Tuning a nanobody against a MerR family regulator

How does a binder cover a surface where oily side chains lie next to charged ones? Burying the first kind is usually favorable, while stripping water from the second has a cost unless a polar partner takes its place. This largely helical site on a MerR family transcriptional regulator poses that problem, mixing leucines and aromatic rings with acidic residues and an arginine.

Target sequence: MEYSIGQAAEATGMTAPTLRYYENEGLLTARRHPSGRRYYSDDDLLWLQFIHHMRSTDMPVADLSRYVSLRRRGVEGAEGELLEIMRKHERHLTEKLAHYQTNLDLVRHKISMYEDQLKGRDADLFELYKECRCDDKAGVPGESPQCGSDSADVSSRDAQLLQTGESRGSSAL

Starting nanobody: QLQLVESGGGLVQAGGSMRLSCAASRNFLYFGVGWHRQAPGKQRELVAKILNSLTVYADSVKGRFTISRDNTKNTVYLQMNSLKVEDTAVYYCAAKGEGEEQTYWGQGTQVTVSS

Predicted structure:
Amino acid sequence: MEYSIGQAAEATGMTAPTLRYYENEGLLTARRHPSGRRYYSDDDLLWLQFIHHMRSTDMPVADLSRYVSLRRRGVEGAEGELLEIMRKHERHLTEKLAHYQTNLDLVRHKISMYEDQLKGRDADLFELYKECRCDDKAGVPGESPQCGSDSADVSSRDAQLLQTGESRGSSAL
Amino acid sequence: QLQLVESGGGLVQAGGSMRLSCAASRNFLYFGVGWHRQAPGKQRELVAKILNSLTVYADSVKGRFTISRDNTKNTVYLQMNSLKVEDTAVYYCAAKGEGEEQTYWGQGTQVTVSS
């Protein structure tokens, strides 16, 4: 199959300027018809997809260019260098994943905390409604929960909520 | 390294439908994947292929067959509708990565369309 630059861009999910950039950086050599128009093979599309994914995760152009050059010459005798290039990028990706995972854990903690606060607010409103229906008990703020005398536990409770599910449970993913 | 296992073949009446599956032994997300078929006494021919969002079909199956991919299951499918006796063949799953000379092949699954 032969593809135009527009078809190759659409098939690989990138822009024609990005394809031209990769060609200018020596990552891919576009083939040309006698008319001078660029065309791409199926294998060129697979290479473009690979190149784009490596670049999207910040693989240096120099490393990627070296990798592609070695692969096009054949892997015989170059396996060690090819491996080192990929291991360098593996370390980089592993570090990025760990960073994103740490931030995801923080966000999940905040979500769990707000979910618990919303449940507590709903439970408090329900207890207040019961106190209002229990006549003068609606005017006694400590009936359930105990009012006033255990206010110090509020600060301790807030600290527990920040610690994620220590006493509240379900967000320990 | 990559192993491909086809399933879903068998006997079907003309005009019927069948779905083939190709499960990979590992993640093949960035591979070009295709279905090929070989009828008795014929050369193996491309039926359909998928690469990212690109799908390509042989003219003989356009509008009747649909290739799709489920990356969460490492599986590619071929939905075959309006089957004809001429679709009778062994169907092979194939996968290829960038710049690789070797294509990975499954062992094939027989599809037989009876009139």
């Amino acid at each position: 199959m032969e593809y135009s630059i527009g078809q190759a861009a659409e098939a690989t999910g990138m822009t024609a300027p990005t394809l031209r950039y990769y060609e200018n950086e020596g990552l891919l050599t576009a083939r040309r018809h006698p008319s001078g128009r660029r065309y791409y093979s199926d294998d060129d599309l697979l290479w473009l997809q690979f190149i784009h994914h490596m670049r999207s995760t910040d693989m240096p152009v120099a490393d990627l260019s070296r990798y592609v050059s070695l692969r096009r010459r054949g892997v015989e005798g170059a396996e060690g260098e090819l491996l080192e290039i990929m291991r360098k990028h593996e370390r980089h990706l592993t570090e990025k994943l760990a960073h994103y995972q740490t931030n995801l854990d923080l966000v999940r903690h905040k979500i769990s905390m707000y979910e618990d606060q919303l449940k507590g607010r709903d439970a408090d409103l329900f207890e207040l409604y019961k106190e209002c229906r229990c006549d003068d008990k609606a005017g006694v703020p400590g009936e359930s929960p105990q009012c006033g005398s255990d206010s110090a536990d509020v600060s301790s409770r807030d600290a527990q909520l920040l610690q994620t599910g220590e006493s509240r449970g379900s967000s320990a993913l | 390294q990559l192993q491909l296992v086809e399933s879903g073949g068998g006997l079907v009446q003309a005009g019927g439908s069948m779905r083939l599956s190709c499960a990979a032994s590992r993640n093949f997300l960035y591979f070009g994947v295709g279905w090929h078929r070989q009828a008795p006494g014929k050369q193996r021919e491309l039926v359909a292929k998928i690469l990212n969002s690109l799908t390509v079909y042989a003219d003989s199956v356009k509008g009747r067959f649909t290739i799709s991919r489920d990356n969460t299951k490492n599986t590619v499918y071929l939905q075959m509708n309006s089957l004809k006796v001429e679709d009778t063949a062994v169907y092979y799953c194939a996968a290829k990565g960038e710049g690789e000379e070797q294509t990975y092949w499954g062992q094939g699954t027989q599809v037989t369309v009876s009139s």

All structures here are modeled, and every verdict on binding is a prediction drawn from them, not a measurement. Each variant is compared with the incumbent, the best design so far. Residues are numbered sequentially along each chain, not by an antibody scheme.

1. What does G97→I do in the binder's CDR3, where the glycine only grazes target D43 and L46? The variant ranks about level, and the incumbent stays. Isoleucine makes no more of those contacts than glycine does, and small gains elsewhere, including a hydrogen bond from binder K49 to target Y3, bring no clear benefit.

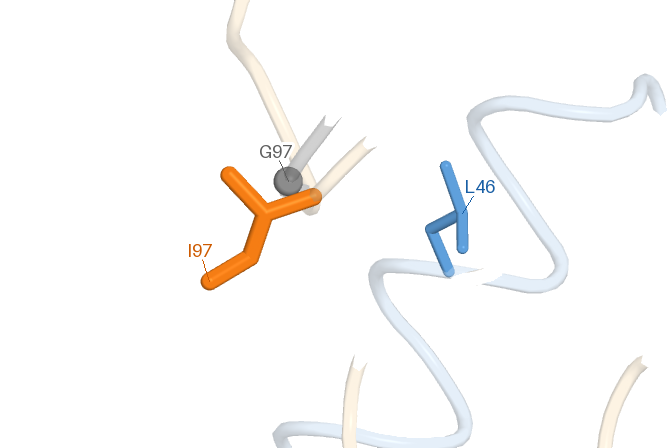
G97→I near target L46, with the old side chain in gray, the new one in orange and target residues in blue. In every panel, a dashed line is a polar contact in that particular model; a bond that most other predictions lack is treated as absent in the text.

2. How does G99→A fare, given that this CDR3 glycine hydrogen-bonds through its backbone to target D43? The ranking hardly moves, so glycine remains. Alanine rests against D43 in place of the hydrogen bond. Elsewhere the binder gains contact with target Y3 and loses some with Q49 and W47, changes that may cancel.

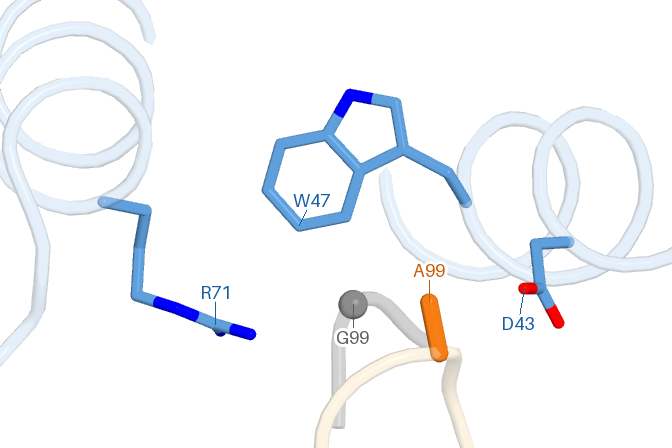
G99→A with target D43, W47 and R71.

3. What follows from L29→G, which removes a CDR1 side chain that just brushes target Q49? This variant ranks better and becomes the incumbent. Position 29 stays marginal, but its neighbor Y30 loses packing on target Q49 and H53. In CDR2, K49 gains a hydrogen bond to target Y3, L51 reaches target A11, and N52 moves its hydrogen bond from the target backbone at A11 to E10. A more flexible CDR1 may let CDR2 settle more favorably.

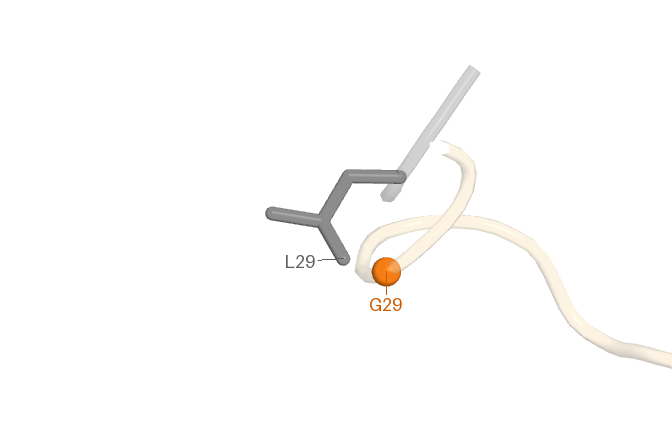
L29→G, with no target residue near enough to be drawn.

4. In CDR3, E98 lies against target L46, W47 and F50 and forms a salt bridge with R71, so what comes of E98→Q? It ranks far worse, and glutamate stays. Glutamine retains only the F50 contact, while binder K49 and L51 also lose contacts. The missing charge may contribute, but the damage probably reflects the wider loss of packing, with nothing gained in exchange.

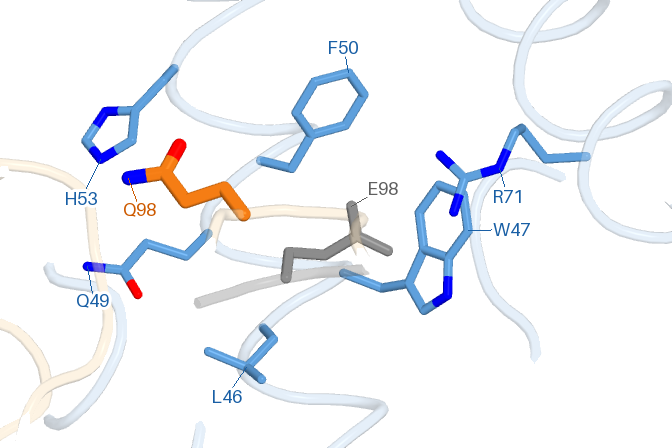
E98→Q among target L46, W47, F50 and R71.

5. What about L51→M, at a CDR2 position nestled against target A11, L45, L46 and Q49? Methionine ranks better and is carried forward. It touches the same residues, so the contacts alone do not explain the gain. Its longer, unbranched chain may adapt more closely to this mostly nonpolar patch.

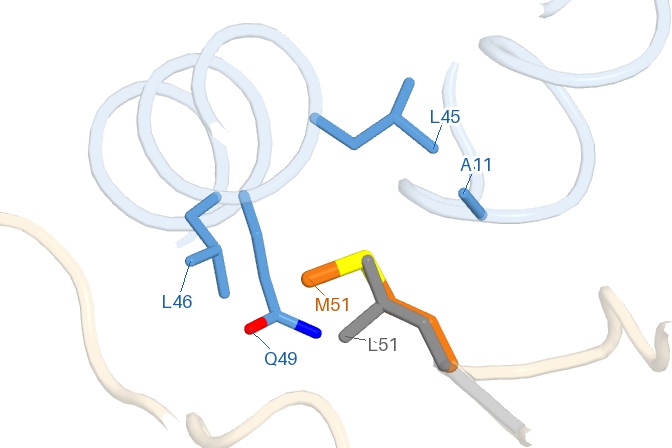
L51→M against target A11, L45, L46 and Q49.

6. Does G97→E matter, when the CDR3 glycine has only a glancing contact with target L46? It ranks worse and is set aside. Glutamate scarcely reaches L46 either, and although backbone hydrogen bonds appear elsewhere, binder K96 loses its salt bridge to target D43. Since isoleucine is tolerated here, the likelier trouble is negative charge near an acidic part of the target.

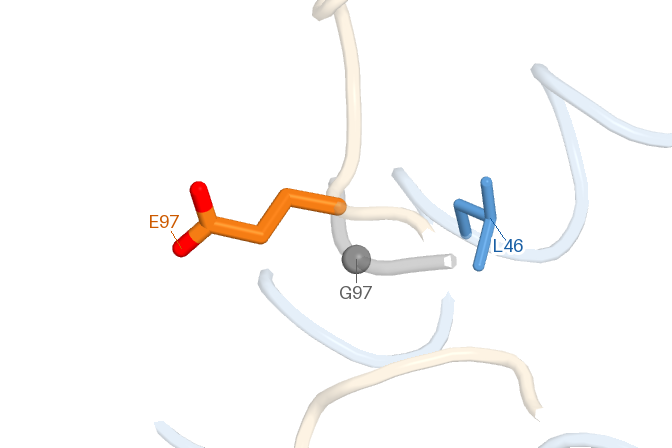
G97→E beside target L46.

7. Binder K96 in CDR3 pairs with target D43 and leans on L46, so what does K96→R change? The two designs rank about the same, and lysine is retained. Arginine keeps the salt bridge without the L46 packing, which suggests that either positive side chain can serve the aspartate.

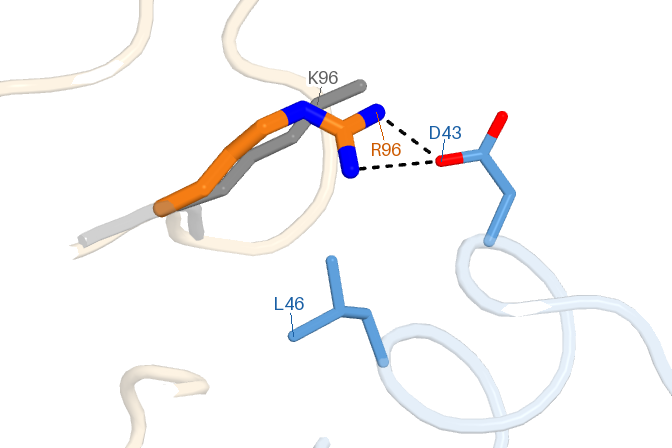
K96→R with target D43 and L46.

8. How does G97→I behave now that G29 and M51 are in place, with the glycine still only skimming target L46? Again it is roughly a tie, and the mutation is not kept. Isoleucine stays at the margin. Binder F31 picks up target L45, L46 and Q49 as M51 lets go of the latter two, apparently an even trade.

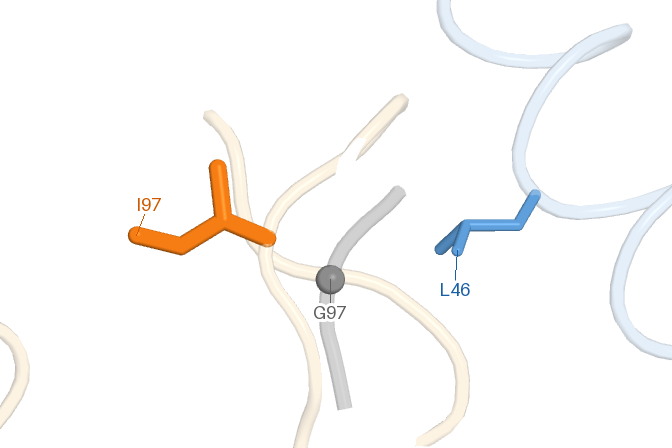
G97→I shown next to target L46.

9. What is the effect of Y30→I in CDR1, where the tyrosine lightly touches target Q49 and H53? The ranking is essentially unchanged, so tyrosine stays. Isoleucine finds no lasting target contact, binder F31 again takes over some packing from M51, and N52 loses its hydrogen bond to target E10. The tyrosine ring seems to contribute little in this design.

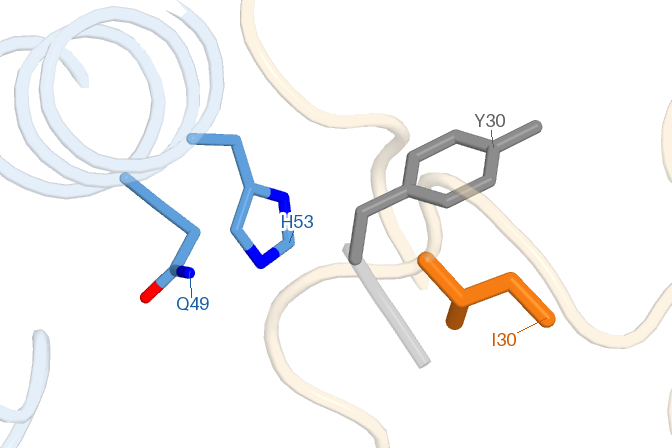
Y30→I near target Q49 and H53.

10. What happens when G32→L puts a side chain on a CDR1 glycine that hardly reaches target L46? The result ranks better and takes over as incumbent. Leucine presses against target D42 and L46, and binder Y30 gains a backbone hydrogen bond to target Q49, though binder E98 loses touch with F50. The leucine probably fills unused space beside the nonpolar patch.

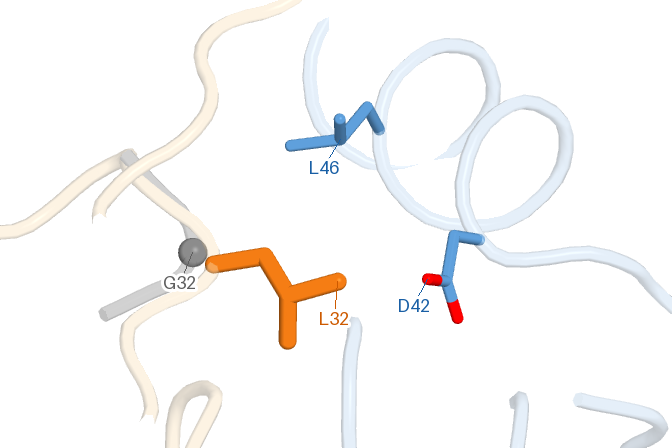
G32→L with target D42 and L46.

11. Where does V56→D rank, replacing a CDR2 valine that rests on target M1? Worse than the incumbent, which keeps its valine. Aspartate gives up M1 and only grazes target Y3, and the bond between the backbones of binder S53 and target E10 disappears. A charged group is probably a poor substitute for nonpolar contact with methionine.

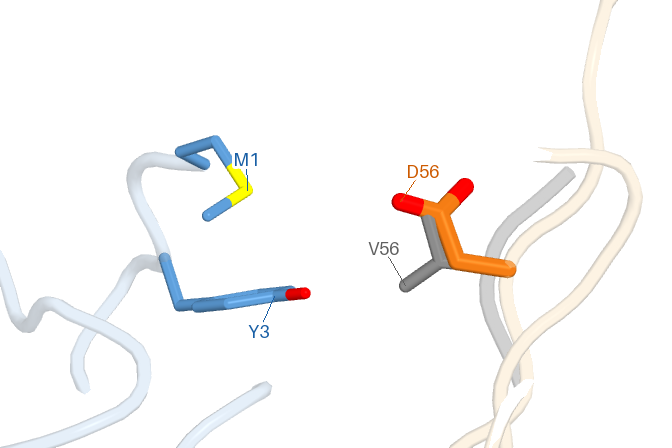
V56→D near target M1 and Y3.

12. With binder L32 lying against target D42 and L46, what does L32→K bring? The variant ranks worse, so leucine stays. Lysine keeps contact with D42 and forms a salt bridge with it, but loses L46. Binder K96 also comes off L46, and Y30 and M51 lose contacts with target Q49. The new ion pair apparently fails to repay the lost packing.

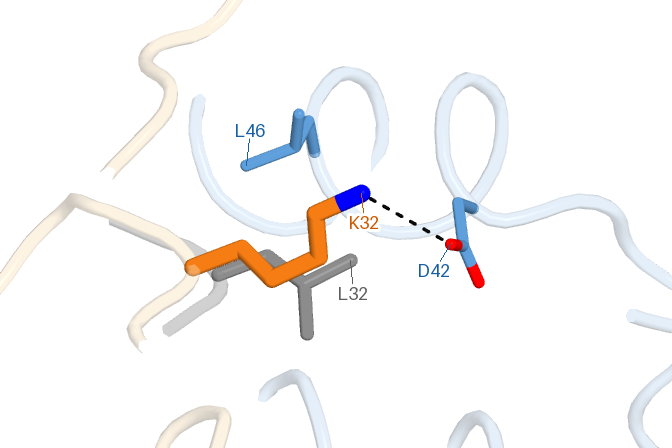
L32→K with target D42 and L46.

13. In CDR2, S53 hydrogen-bonds to the backbone of target E10 through both its backbone and its hydroxyl, so how does S53→R compare? It ranks about even and is not adopted. Arginine preserves the bond between backbones and replaces the hydroxyl's bond with packing against E10. The backbone's placement may matter more here than the side chain.

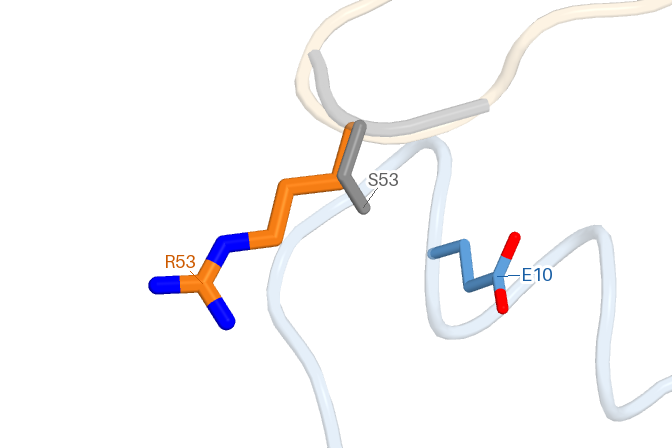
S53→R beside target E10.

14. What results from Y30→F, which removes the hydroxyl from a CDR1 residue whose backbone bonds to target Q49? No real difference in rank emerges, and the incumbent stands. Phenylalanine makes the same hydrogen bond, as expected for an interaction that does not involve the ring.

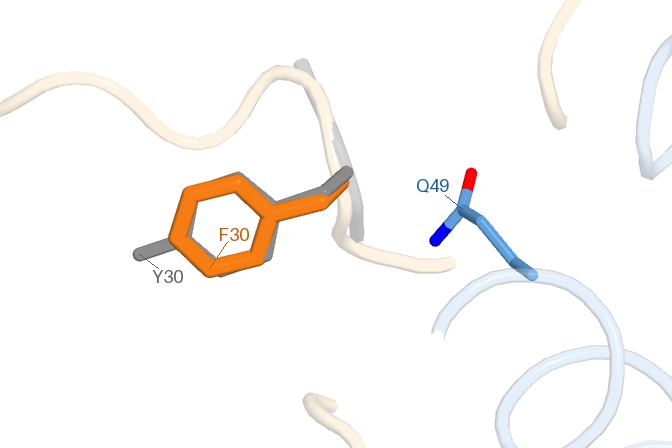
Y30→F beside target Q49.

15. How does L54→V do, shortening a CDR2 side chain that spans target Y3, Q7, E10 and A11? Valine ranks worse and is dropped. It no longer reaches Q7, binder S53 loses its hydrogen bonds to target E10, and binder E98 slips off L46. New packing by binder Y30 and K49 does not compensate. Leucine's reach probably helps seat CDR2 against this helix.

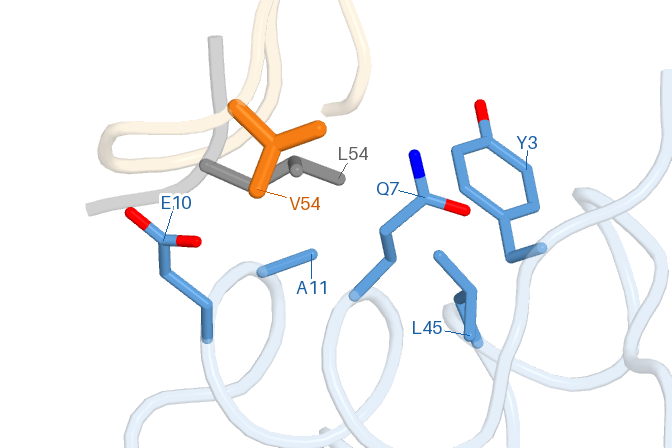
L54→V among target Y3, Q7, E10 and A11.

16. What does E98→T do, now that the CDR3 glutamate contacts target L46 and W47 and pairs with R71? It ranks on a par with the incumbent, so glutamate remains. Threonine has no salt bridge, but it touches L46, W47 and F50 and hydrogen-bonds to the L46 backbone. The backbone of binder G99 takes up R71 and Y30 gains packing, while K96 loses its bridge to target D43. Set beside glutamine, this suggests that the charge is replaceable when packing survives and other polar contacts form.

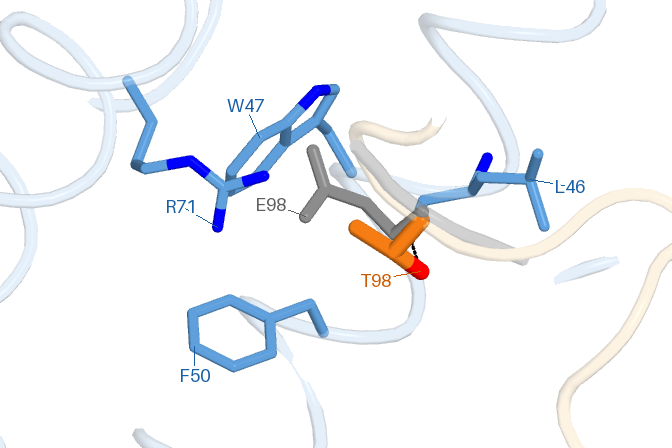
E98→T among target L46, W47, F50 and R71.

The best design overall carries L29→G, L51→M and G32→L. It ranks far better than the start, and its interface is predicted with confidence.

Final nanobody: QLQLVESGGGLVQAGGSMRLSCAASRNFGYFLVGWHRQAPGKQRELVAKIMNSLTVYADSVKGRFTISRDNTKNTVYLQMNSLKVEDTAVYYCAAKGEGEEQTYWGQGTQVTVSS

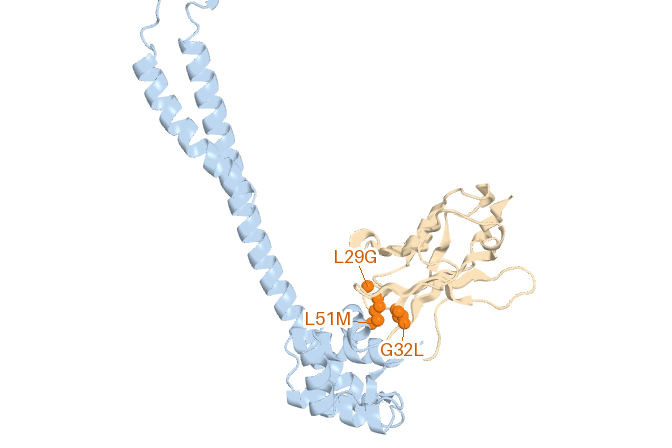
The final complex, with the target in pale blue, the binder in pale orange and side chains that differ from the start as orange spheres.

What, then, does this target want from a binder? The predictions favor nonpolar coverage around target L46, with methionine at binder position 51 and leucine at 32. They also favor leucine at 54, reaching from target Y3 to the helix bearing Q7, E10 and A11, and valine over aspartate at 56, against target M1. Glycine at 29 appears to help indirectly.

Polar contacts surround that packing. Binder N52 and S53 hold the backbone of target E10, while binder K49, K96 and E98 pair with target D42, D43 and R71, respectively. Position 96 accepts lysine or arginine, and 98 accepts glutamate or threonine, both of which stay against target L46 and W47. The side chains tried at 30, 53 and 99 make little difference.

The changes to avoid are acidic residues at 56 or 97, a shorter valine at 54, glutamine at 98 and lysine at 32, where a new salt bridge comes with lost packing and weaker predicted binding.